The starting design is a 63-residue minibinder of three helices, set against the ethyl tert-butyl ether degradation protein EthD from Hydrocarboniphaga effusa. All structures here are computed, and every effect on binding is a model's estimate, not a measurement.

Target: MTQASQFEIHMFMAVARVARGGRFPVGEHHPMLVLLRQHAGSDHDFDAAEIAVLRGGWTEIDFTKAGTLPPEAAEQTDEPFASCYAEALRDGSSLMVYDTIVEPKPAEKKAQSPEHPH

Starting design: MKKKKRYIFLLRFLYFMFDPKEKKIMDKFLEKLEASDDDEPDEEFQKKMGEFMKEIYEEARKQ

This is the structural model for those sequences.
Amino acid sequence: MTQASQFEIHMFMAVARVARGGRFPVGEHHPMLVLLRQHAGSDHDFDAAEIAVLRGGWTEIDFTKAGTLPPEAAEQTDEPFASCYAEALRDGSSLMVYDTIVEPKPAEKKAQSPEHPH
Amino acid sequence: MKKKKRYIFLLRFLYFMFDPKEKKIMDKFLEKLEASDDDEPDEEFQKKMGEFMKEIYEEARKQ
């Protein structure tokens, strides 16, 4: 057992919109896995997950699932998972972002911002 | 070792979290991984993972 045994990693599935340009153009929506270091046995903290995503330069975050990684996760060597897991333990959070573009929810967007309404 | 076996932990964890429709999407993805070359570039595999994640998200947000 390591000193981190009182911690565990929580994983959140989300799609978010690029707010800070760089790897992707601003405005694209991308799927991601969010890894958070949390005290063992704690509830899944979506507010903390949202903060981590916002810090990464994303906005309009839509979470769909959350789960607790078992201790065996520390033994995995496959990339990019192993590096993201280690980063989350070291820094508190990590984002595993995929290149695929997802369409935003049209019903909510249509209700607020139809073409040429204002 | 097949890439499916190298990623078995993450896929099993996600599978456990999924509902029946999401599990069907995972099953199709696993078939795709079984057909892929073990020497497939990491970029192509990450593209497949991204499409899978998109399909899961789209199914999940219907609920």

Binder helix 1 lies along target M11 and the stretch from K65 to F81, while E22 in helix 2 forms a salt bridge with target K65. In helix 3, M53 packs against target M13, P31, L33 and Y98, and Y57 meets target V15, T64 and V102 and hydrogen-bonds to target D62.

What does Y7N do in helix 1? Predicted affinity rises. Asparagine keeps the backbone hydrogen bond to target D78 but gives up tyrosine's packing there and its bond to the target E79 backbone. Binder L14 and M17 gain contact with target M13, so the helix may settle better without the ring. The swap is kept.

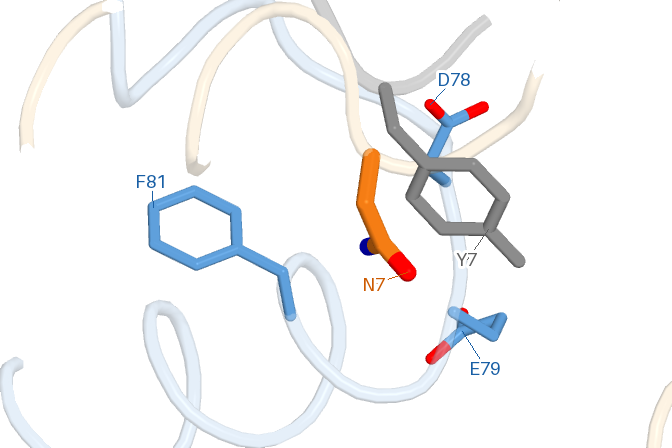
Y7N near target D78, E79 and F81, with the old side chain gray, the new one orange and target residues blue. Each close-up shows one of several predicted models, with close polar atoms joined by dashes; a bond that most other predictions lack is treated as absent in the text.

How does the new design respond to L14A/Q46I? It is predicted to bind far more weakly. In helix 1, alanine loses leucine's packing on target M13. In helix 3, Q46 only grazed target E79, P80 and Y98, and isoleucine grazes just Y98. The lost hydrophobic contact is the likelier cause, though the swaps are not tested separately.

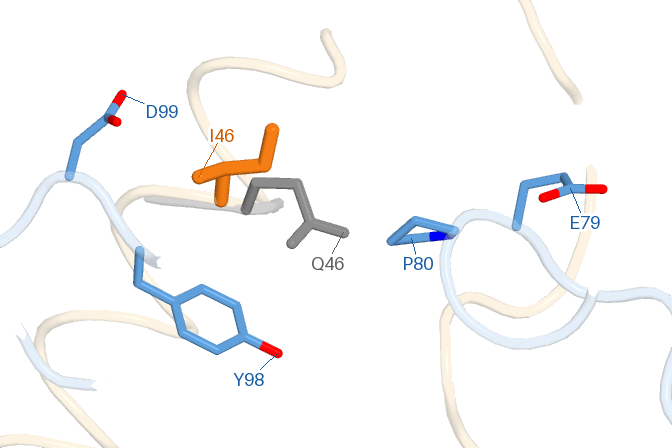
Q46I with target E79, P80, Y98 and D99.

What about M49D/E51D in helix 3? The pair is predicted to be very damaging. Yet D49 still touches target Y98, and D51 keeps the backbone hydrogen bond to target T100 and adds another. A charge may suit the aromatic ring less than methionine does, and aspartate is a poor helix former.

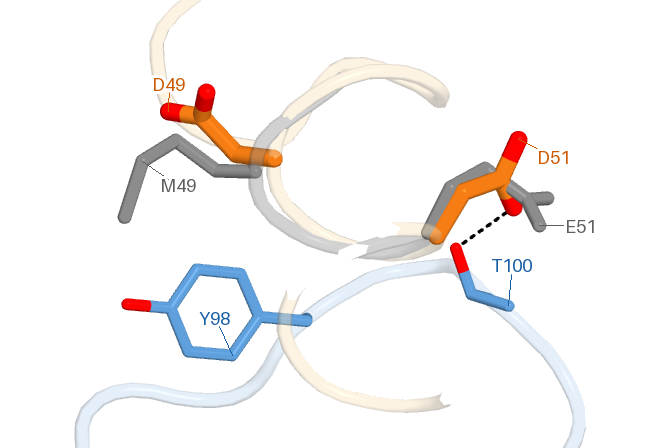
M49D/E51D beside target Y98 and T100.

Where does N7R/F13L/A60I/R61K lead? This mutant is predicted to bind more tightly. R7 forms a salt bridge with target D78, and K61, where arginine had no steady contact, forms one with target D62. I60 extends alanine's packing from target T64 to K65. L13 keeps only target P70 from phenylalanine's broad footprint. Charge pairing plausibly helps, but the credit belongs to the group, which is carried forward.

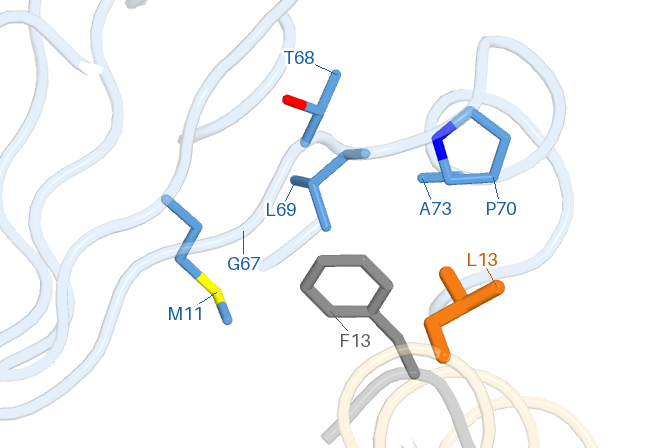
F13L with target M11, G67, L69 and P70.

How does E22D/K47Q/G50A/I60Q compare with the best design so far? Predicted affinity falls sharply. D22 keeps the salt bridge to target K65, Q47 loses a faint touch on target T100, and A50 presses on target Y98. Q60 no longer packs on target K65, and binder K61 loses its salt bridge. Crowding at position 50 or a more polar position 60 could be responsible.

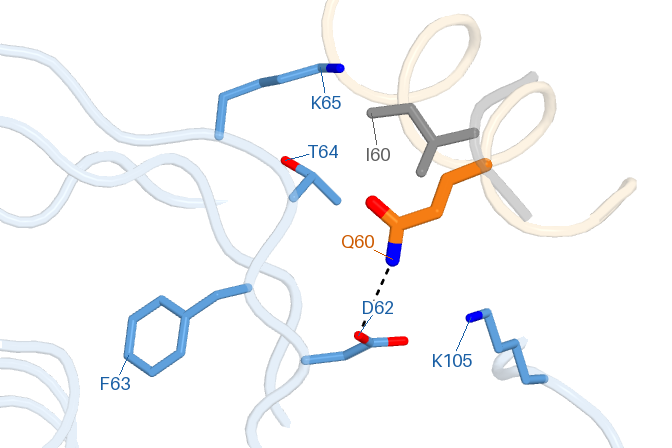
I60Q near target D62, T64 and K65.

Does R6K matter in helix 1? Predicted affinity is essentially unchanged. Lysine packs on target Q76, T77 and D78 as arginine does, but lacks its hydrogen bonds to the backbone of target E75 and T77. Those bonds seem to add little. R6 stays.

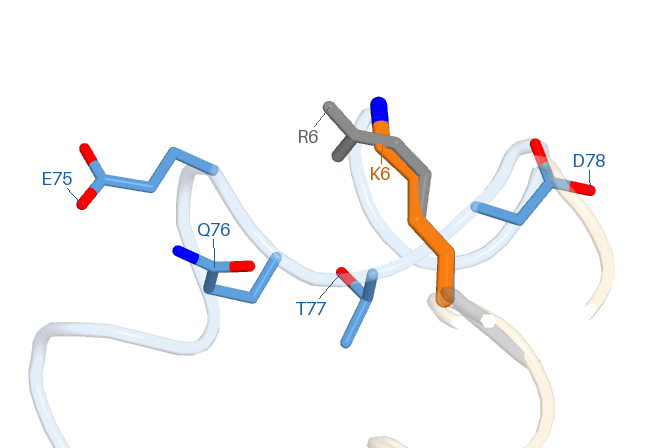
R6K beside target E75, Q76, T77 and D78.

What follows from G50F in helix 3? The mutant is predicted to bind much more weakly, and its placement is too uncertain to read contacts from. Glycine lies close to target P31, Y98 and T100, probably leaving no room for a ring. That would also fit the result for the group containing G50A.

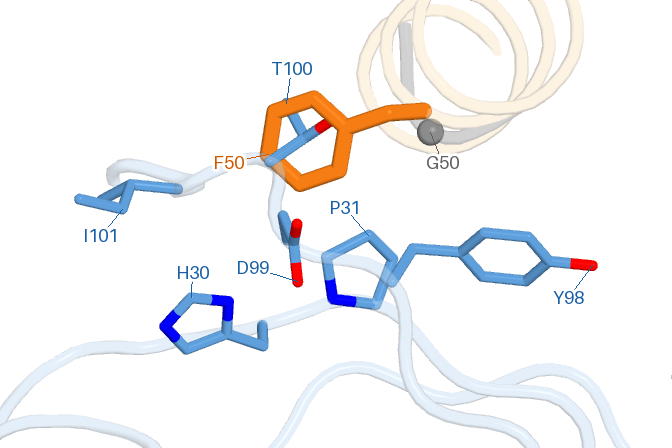
G50F laid onto the earlier design's pose, with target P31, Y98 and T100.

What does K47R bring to the same helix? It is predicted to be tolerated, with no clear gain. Either side chain merely brushes target T100, so one long cation apparently serves as well as another. K47 remains.

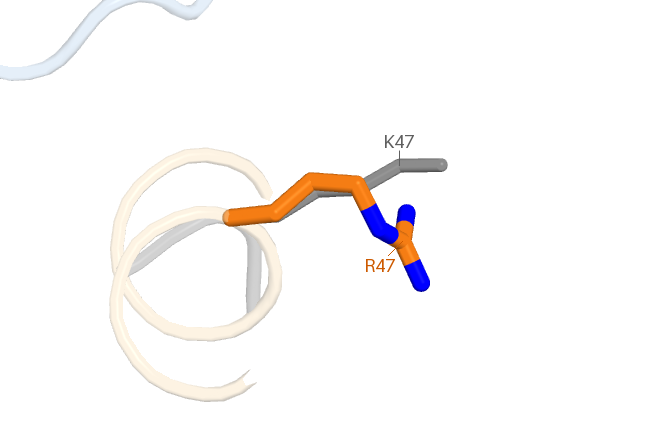
K47R, with no target residue close enough to be drawn.

And D42T, also in helix 3? This swap is predicted to be advantageous. Aspartate sat near the like charge of target D78, whereas neutral threonine lightly touches target E79 and P80. Relief of repulsion is the likely explanation, and the mutant becomes the best design so far.

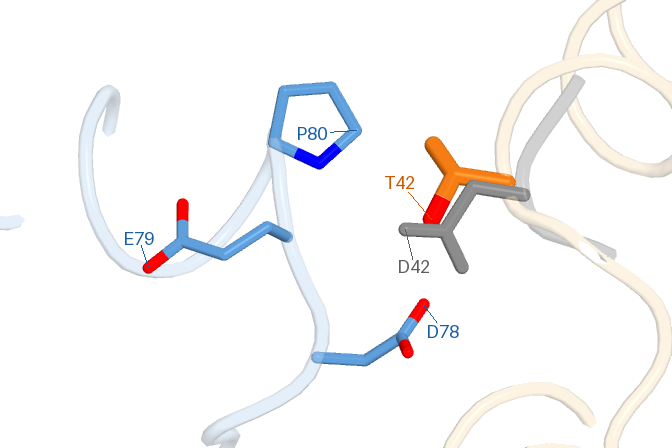
D42T near target D78, E79 and P80.

What happens with F9Y in helix 1? Predicted binding holds about level. The ring trades packing on target E72 for target A73, Q76 and T77, and the hydroxyl finds no hydrogen bond. This patch seems to accept either aromatic, and F9 is retained.

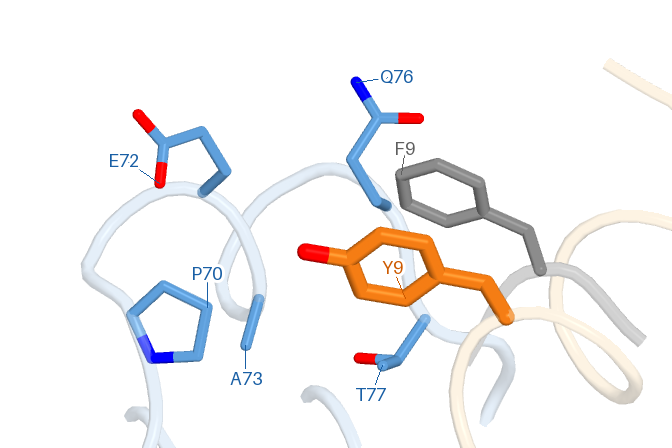
F9Y with target E72, A73, Q76 and T77.

How does L14I/F18L fare? Predicted affinity rises. Position 14 shifts its packing from target M11 to M13. In the loop after helix 1, F18 rested on target M13 and K65, while L18 only skims K65. Isoleucine may take over the ring's place against M13, though the contacts do not clearly explain the gain. Both swaps are kept.

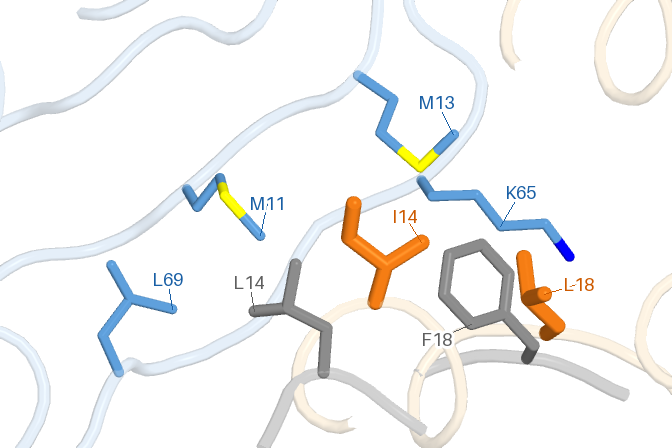
L14I/F18L with target M11, M13 and K65.

What is the effect of K54F in helix 3? The mutant is predicted to bind more weakly. Lysine packs on both target T100 and V102, but phenylalanine reaches only V102. A flexible chain probably follows this loop better than a rigid ring, so lysine stays.

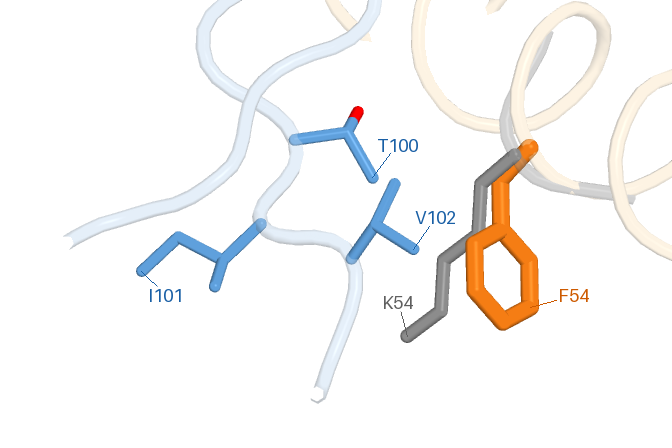
K54F beside target T100, I101 and V102.

How does L10K play out in helix 1? Predicted affinity drops steeply. Leucine packs on target M11 and F81; lysine keeps F81, loses M11 and forms a salt bridge with target D78. The ion pair apparently cannot repay the cost of putting a charge in a hydrophobic site.

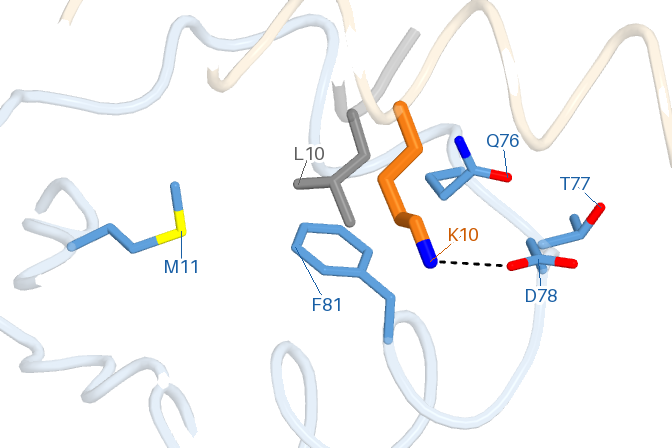
L10K with target M11, D78 and F81.

What does M53V change in helix 3? Predicted affinity scarcely moves. Valine no longer reaches target L33 but still packs on target M13, P31 and Y98, and binder I56 gains contact with M13. A shorter hydrophobic side chain seems sufficient, though with no gain M53 is retained.

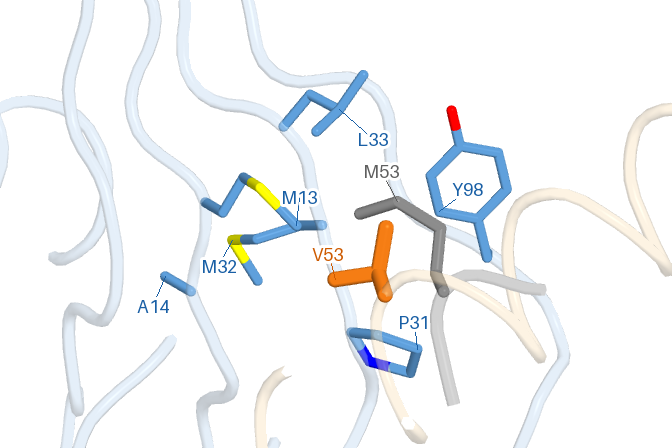
M53V among target M13, P31, L33 and Y98.

What comes of I14L/K47Y/M49P/K54T? The combination is predicted to be severely damaging, and the model cannot place it reliably. The replaced residues had met target M13, Y98, T100 and V102. Proline within helix 3 is a natural suspect because it interrupts backbone hydrogen bonding, but no swap is isolated.

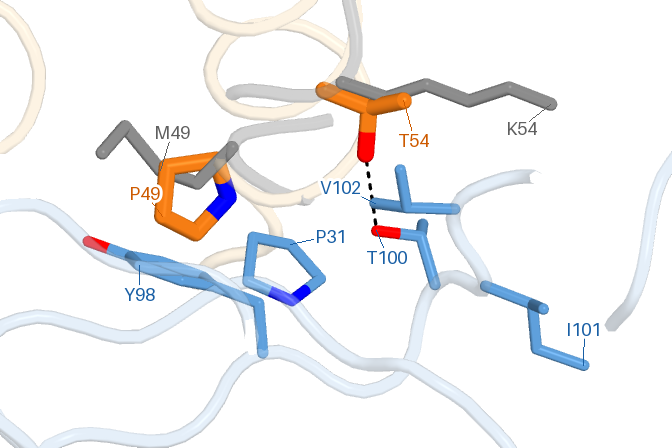
M49P/K54T with target Y98, T100 and V102.

What does L13F, a return to the starting residue, do in helix 1? It is predicted to be neutral. Leucine packs on target L69 and P70, and phenylalanine adds target M11, G67 and T68. The wider footprint brings no predicted benefit, so L13 stays.

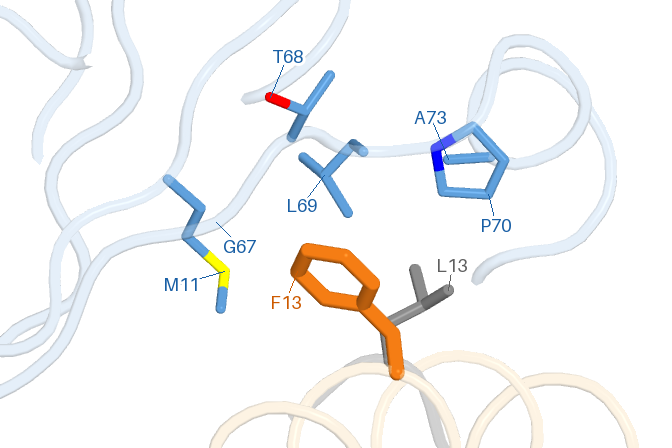
L13F with target M11, G67, T68, L69 and P70.

The best design overall is the one reached with L14I/F18L. It carries Y7R/F13L/L14I/F18L/D42T/A60I/R61K relative to the start and is predicted to bind far more tightly, with a confidently modelled interface.

Final design: MKKKKRRIFLLRLIYFMLDPKEKKIMDKFLEKLEASDDDEPTEEFQKKMGEFMKEIYEEIKKQ

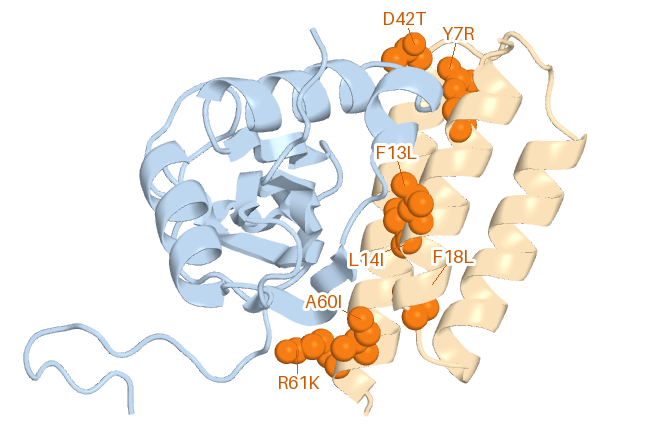
The final complex, with the target pale blue, the binder pale orange and side chains that differ from the start as orange spheres.

The predictions favor a hydrophobic center: leucine at binder position 10 against target M11 and F81, isoleucine at 14 near target M13, and methionine at 49 and methionine or valine at 53 against target Y98. Binder M17 and Y57 also pack broadly, though neither is varied. Position 9 accepts phenylalanine or tyrosine, and 13 leucine or phenylalanine. Helix 3 does best with glycine at 50 and lysine at 54 along the target's Y98 to V102 stretch, with isoleucine at 60 beside target T64 and K65.

Around that center, the favored design pairs binder R7 with target D78, binder K61 with target D62, and binder D19 and E22 with target K65, while positions 6 and 47 take lysine or arginine. The predictions argue against an acid at 42, a charge at 10, and bulky rings at 50 or 54. Less certainly, since they appear only in groups, they also disfavor alanine at 14 and aspartate or proline at 49.